Student: The target is a putative endonuclease from Flavobacteriaceae.

Its sequence is: MHFLYIIYSAKADKYYTGESNDVPARIKLHNSHRFLKAFTKAASDWKIKLIFKCENKTDAVFLERYIKRMKSRKFIQKIIERPDILEEILSTR

The starting nanobody is: QLQLVESGGGLVQAGGSMRLSCAASRNYIFEEMGWHRQAPGKQRELVAKIDLWKTEYADSVKGRFTISRDNTKNTVYLQMNSLKVEDTAVYYCAARGFAKTGWYWGQGTQVTVSS

Tutor: Every structure and every change in binding discussed here is a computed prediction, not a measurement.

Student: What does the first trial, Y28I in the binder's CDR1, do?

Tutor: It gives a predicted loss against the starting design, our reference until something beats it. The tyrosine rests against target P83, whereas the isoleucine variant cannot be placed reliably on the target. A flat aromatic ring often sits well against proline, and a shorter, branched side chain probably cannot replace it.

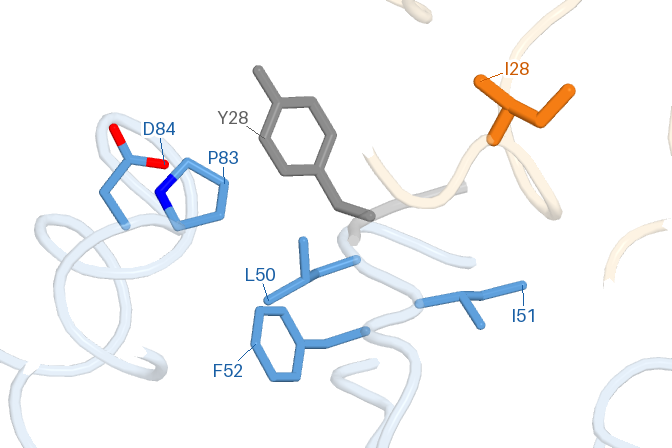
Y28I is overlaid on the reference pose near target F52, P83 and D84, with the old side chain gray, the new one orange and target residues blue. Throughout, dashed lines are the polar contacts of just the one model drawn; the text goes by what most predictions agree on, which may be fewer bonds.

Student: How about Y28W at the same position?

Tutor: Predicted binding is about the same, so the reference keeps tyrosine. Tryptophan preserves the contact with target P83 and also reaches F52 and D84. This supports a preference for an aromatic ring, though touching more of the target brings no evident benefit.

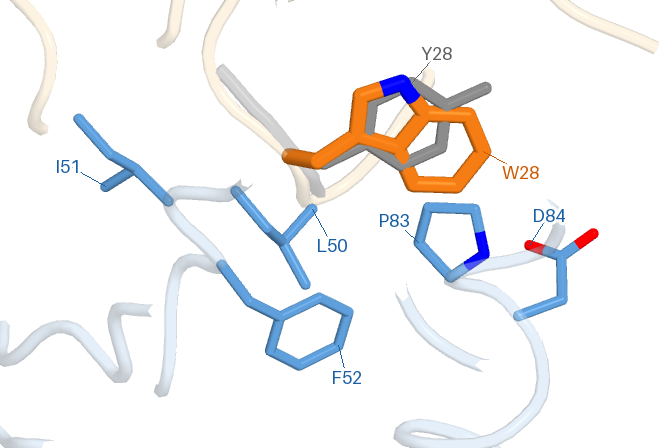
Y28W is shown with target L50, I51, F52, P83 and D84.

Student: What happens with F98V, in CDR3?

Tutor: The result is a predicted loss. Binder F98 lies against I48, K49 and I51 on a target strand, and with valine the binding pose becomes uncertain. Valine is still hydrophobic, but it is probably too short to cover the isoleucines and the nonpolar part of the lysine.

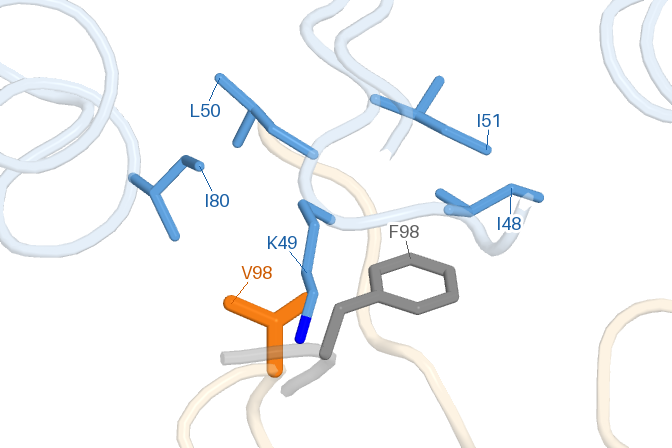
F98V is laid onto the reference pose beside target I48, K49, I51 and I80.

Student: And K100R, further along that loop?

Tutor: The prediction is essentially unchanged, and lysine stays. Binder K100 has no consistent partner on the target, while arginine only grazes target E81. Both side chains are long and positive, and so marginal a contact seems to add little.

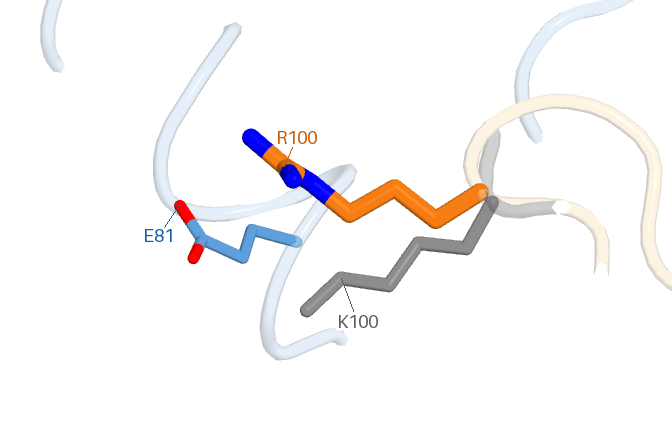
K100R appears next to target E81.

Student: Back in CDR1, how does N27L fare?

Tutor: It brings a predicted loss. Binder N27 sits against target F52, hydrogen-bonds to E87 and makes a backbone-to-backbone hydrogen bond with K53. The leucine variant has no dependable pose. Leucine is roughly the size of asparagine but has no side-chain amide, so losing the bond to the glutamate is a plausible cause.

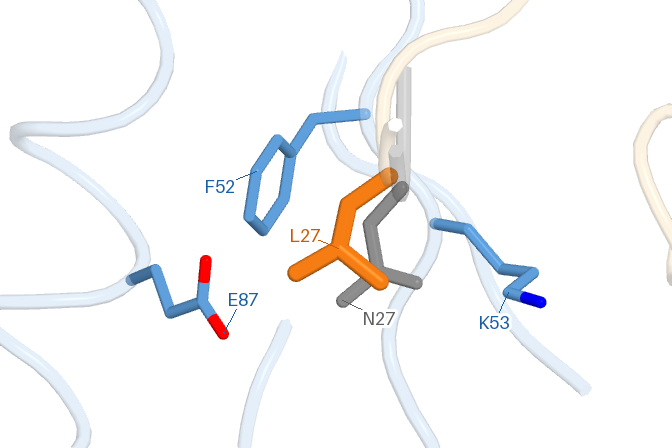
N27L is shown with target F52, K53 and E87.

Student: What about L52S, in CDR2?

Tutor: A loss is predicted here too. Binder L52 touches P24 in a target helix, and the serine variant's placement is unclear. A small, polar serine would presumably give up the hydrophobic contact that leucine makes with the proline ring.

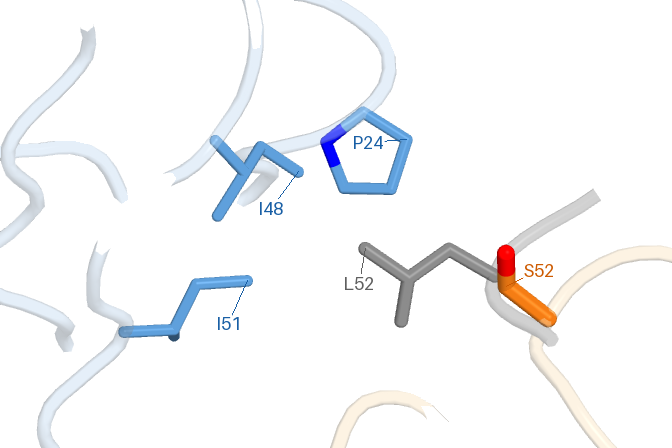
L52S is seen alongside target P24, I48 and I51.

Student: How does F98Y compare with the reference?

Tutor: They come out about level, so phenylalanine remains. Tyrosine covers the same target residues, I48, K49 and I51, and elsewhere binder R26 adds packing against its salt-bridge partner, target D84. The ring appears to be what matters at position 98, with the hydroxyl merely tolerated.

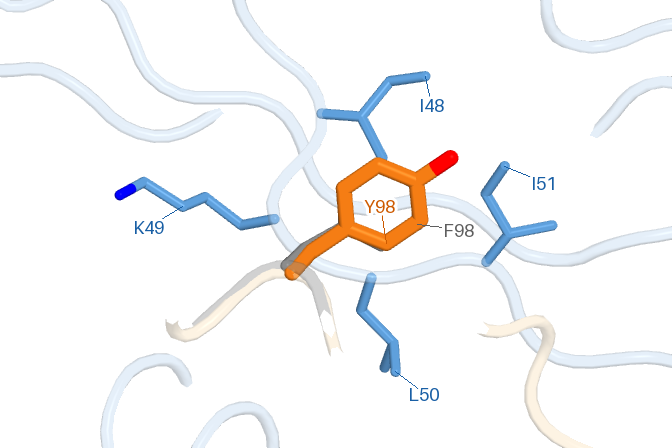
F98Y is shown beside target I48, K49, L50 and I51.

Student: What comes of I29L, in CDR1?

Tutor: That is a predicted gain, and the variant becomes the reference. Like isoleucine, leucine nestles against target F3 and I51 and forms a backbone hydrogen bond with I51. Neighbouring binder Y28 also picks up a contact with target L50. Moving the side-chain branch away from the backbone may let the loop fit these hydrophobic strand residues better, though the unchanged partners at position 29 leave that an inference.

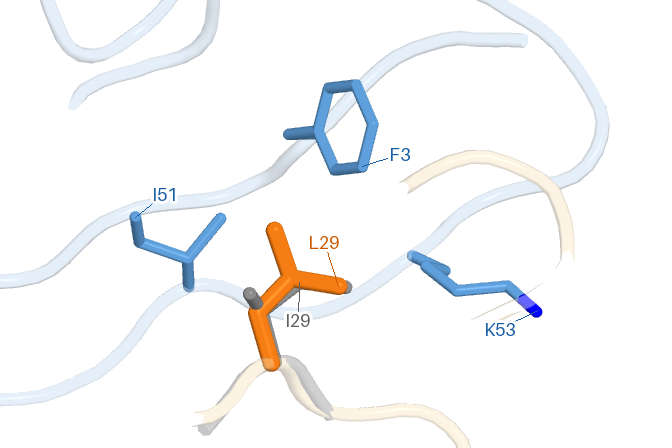
I29L is shown with target F3, I51 and K53.

Student: With L29 carried forward, what does F98I do?

Tutor: It produces a large predicted loss. The phenylalanine that spans target I48, K49 and I51 is gone, and no trustworthy pose emerges. With valine also losing and tyrosine holding level, this patch seems to need a broad aromatic face more than hydrophobicity alone.

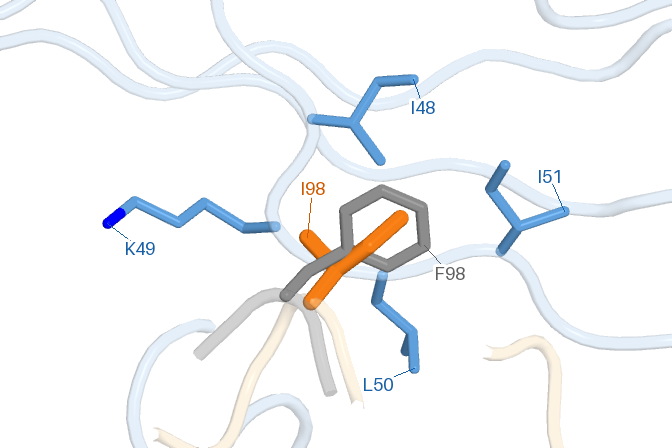
F98I is superimposed on the reference pose by target I48, K49, L50 and I51.

Student: And the mutation N27Y?

Tutor: The predicted loss is large. Asparagine fits against target F52 while bonding to K53 and E87, but the tyrosine variant cannot be positioned with confidence. Tyrosine can donate a hydrogen bond, yet its hydroxyl lies at the far end of a bulky ring, probably out of place for that glutamate.

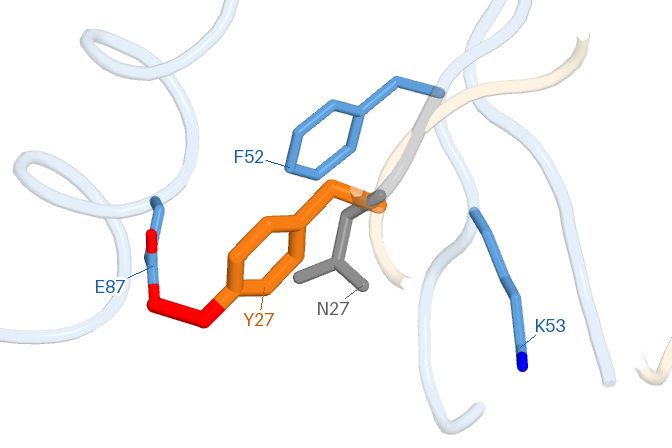
N27Y appears with target F52, K53 and E87.

Student: Where does L52V land?

Tutor: Far below the reference, a large predicted loss. Leucine reaches target P24, while the valine variant has no settled pose. Since both polar serine and nonpolar valine lose, leucine's length and shape are likely to matter here.

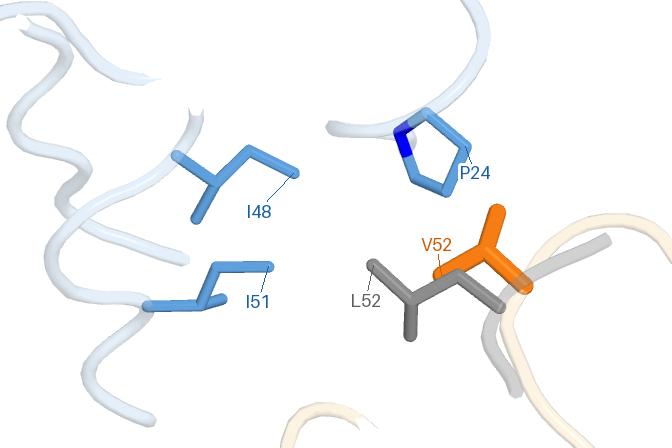
L52V is overlaid on the reference pose near target P24, I48 and I51.

Student: What is the outcome for N27D?

Tutor: Again a large predicted loss, with the complex too uncertain to read new contacts from. Aspartate has nearly the shape of asparagine, but swaps a hydrogen-bond donor for a negative charge. Beside target E87, that would be expected to turn a favorable bond into repulsion.

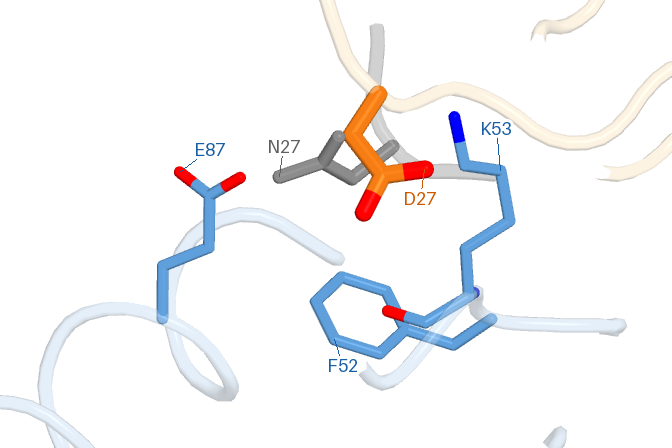
N27D is laid onto the reference pose beside target F52, K53 and E87.

Student: How does F30P, also in CDR1, turn out?

Tutor: It delivers a large predicted gain and joins L29 in the reference. Neither phenylalanine nor proline makes a lasting contact with the target. Elsewhere, binder N27 gains packing against target K53 and binder framework residue N71 meets target F3, while binder Y28 loses a contact with target F52. Proline restricts the backbone and may hold CDR1 in a suitable shape, but the contacts alone do not explain a gain this large.

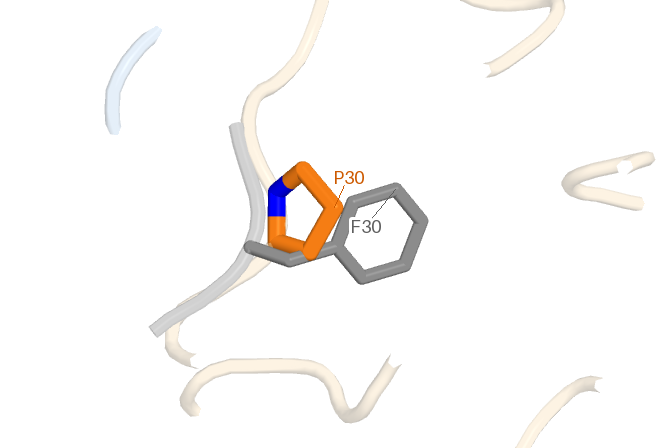
F30P is shown with no target residue near enough to draw.

Student: On that background, what does K54S in CDR2 do?

Tutor: It leads to a predicted loss, so lysine is retained. Neither residue touches the target consistently, which leaves the result unexplained by contacts. An effect on loop shape or overall charge is possible.

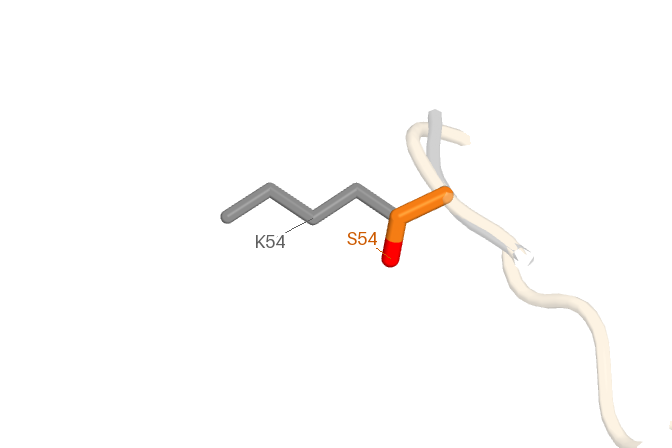
K54S is shown without target residues, as none lies close enough.

Student: And next door, W53K?

Tutor: A large loss is predicted. In the current reference, binder W53 lies against target P24 and I48, and the lysine variant finds no convincing placement. A flexible, charged chain is probably a poor substitute for the wide indole ring on this nonpolar surface.

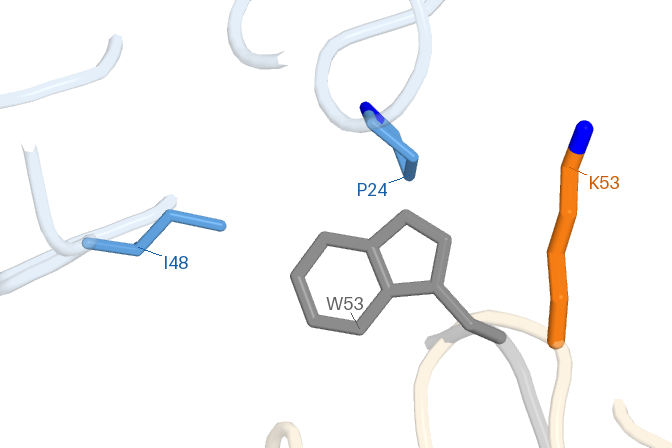
W53K is superimposed on the reference pose near target P24 and I48.

Student: What happens with N27E?

Tutor: It suffers a large predicted loss. Binder N27 now rests against both F52 and K53 of the target, still hydrogen-bonded to the K53 backbone and to E87. The glutamate variant's pose is unreliable, but like aspartate it would presumably bring a negative charge close to target E87.

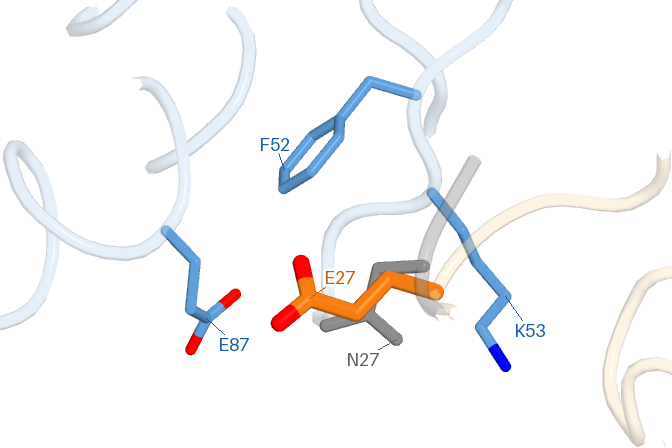
N27E is overlaid on the reference pose with target F52, K53 and E87.

Student: How about N27Q?

Tutor: This trial also gives a large predicted loss, with no well-defined pose. Glutamine keeps the amide but is longer by a methylene group. Taken together, the mutations here suggest that the site needs an amide at just asparagine's reach, able to bond to target E87 while the backbone pairs with target K53.

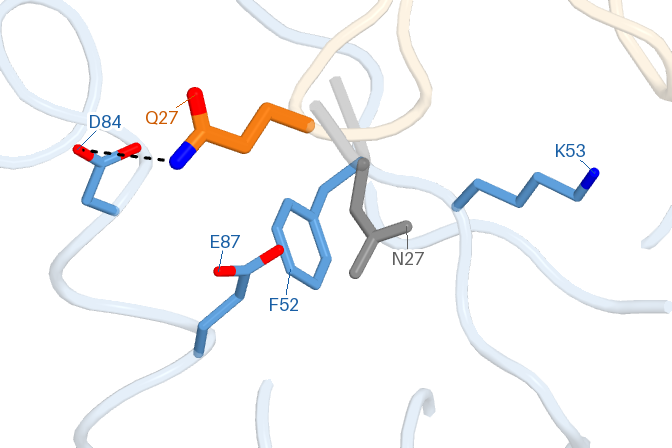
N27Q is shown among target F52, K53, D84 and E87.

Student: What does G97R do in CDR3?

Tutor: It earns a predicted gain and is carried into the reference. Glycine has no stable contact, whereas arginine hydrogen-bonds to the backbone of target I80 and E81 and leans on P83. Binder K100 also gains a salt bridge with target E81, while binder N71 loses its contact with target F3. Arginine's long reach and hydrogen-bond donors plausibly suit backbone carbonyls in this helical, acidic part of the target.

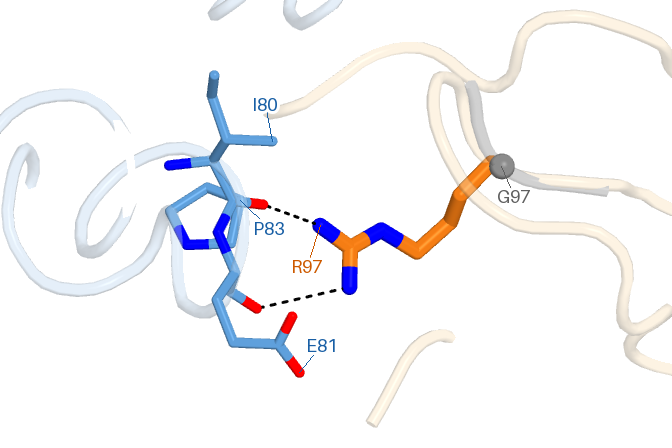
G97R is shown with target I80, E81 and P83.

Student: Which design is best overall?

Tutor: The one carrying I29L/F30P/G97R, which shows a large predicted gain over the start and has a confidently modelled interface.

Its sequence is: QLQLVESGGGLVQAGGSMRLSCAASRNYLPEEMGWHRQAPGKQRELVAKIDLWKTEYADSVKGRFTISRDNTKNTVYLQMNSLKVEDTAVYYCAARRFAKTGWYWGQGTQVTVSS

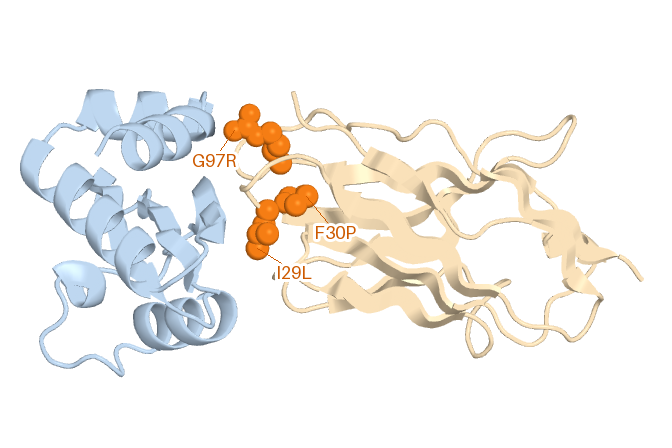
The whole final complex shows the target in pale blue and the binder in pale orange, with the side chains changed by I29L/F30P/G97R as orange spheres.

Student: So what does this target want from a binder?

Tutor: The predictions favor a CDR1 that pairs its backbone with the target strand at I51 and K53. On the binder, that means asparagine at 27 to bond with target E87, an aromatic ring at 28 against target P83, and leucine at 29 against target F3 and I51. Proline is favored at 30, perhaps for loop shape.

They also favor generous cover for the target's hydrophobic surface: binder L52 on target P24, binder W53 on target P24 and I48, and phenylalanine or tyrosine at 98 across target I48, K49 and I51. Positive side chains suit the acidic helical region, where binder R26 and K100 pair with target D84 and E81 respectively, and binder R97 reaches the backbone. Binder framework residue T72 touches target M1 and K53, though neither it nor R26 is varied in these trials.

The predictions argue against replacing binder N27, even with a close relative, and against valine or isoleucine at 98, isoleucine at 28, smaller side chains at 52 and lysine at 53. They also favor lysine over serine at 54, a reminder that a residue can matter without touching the target.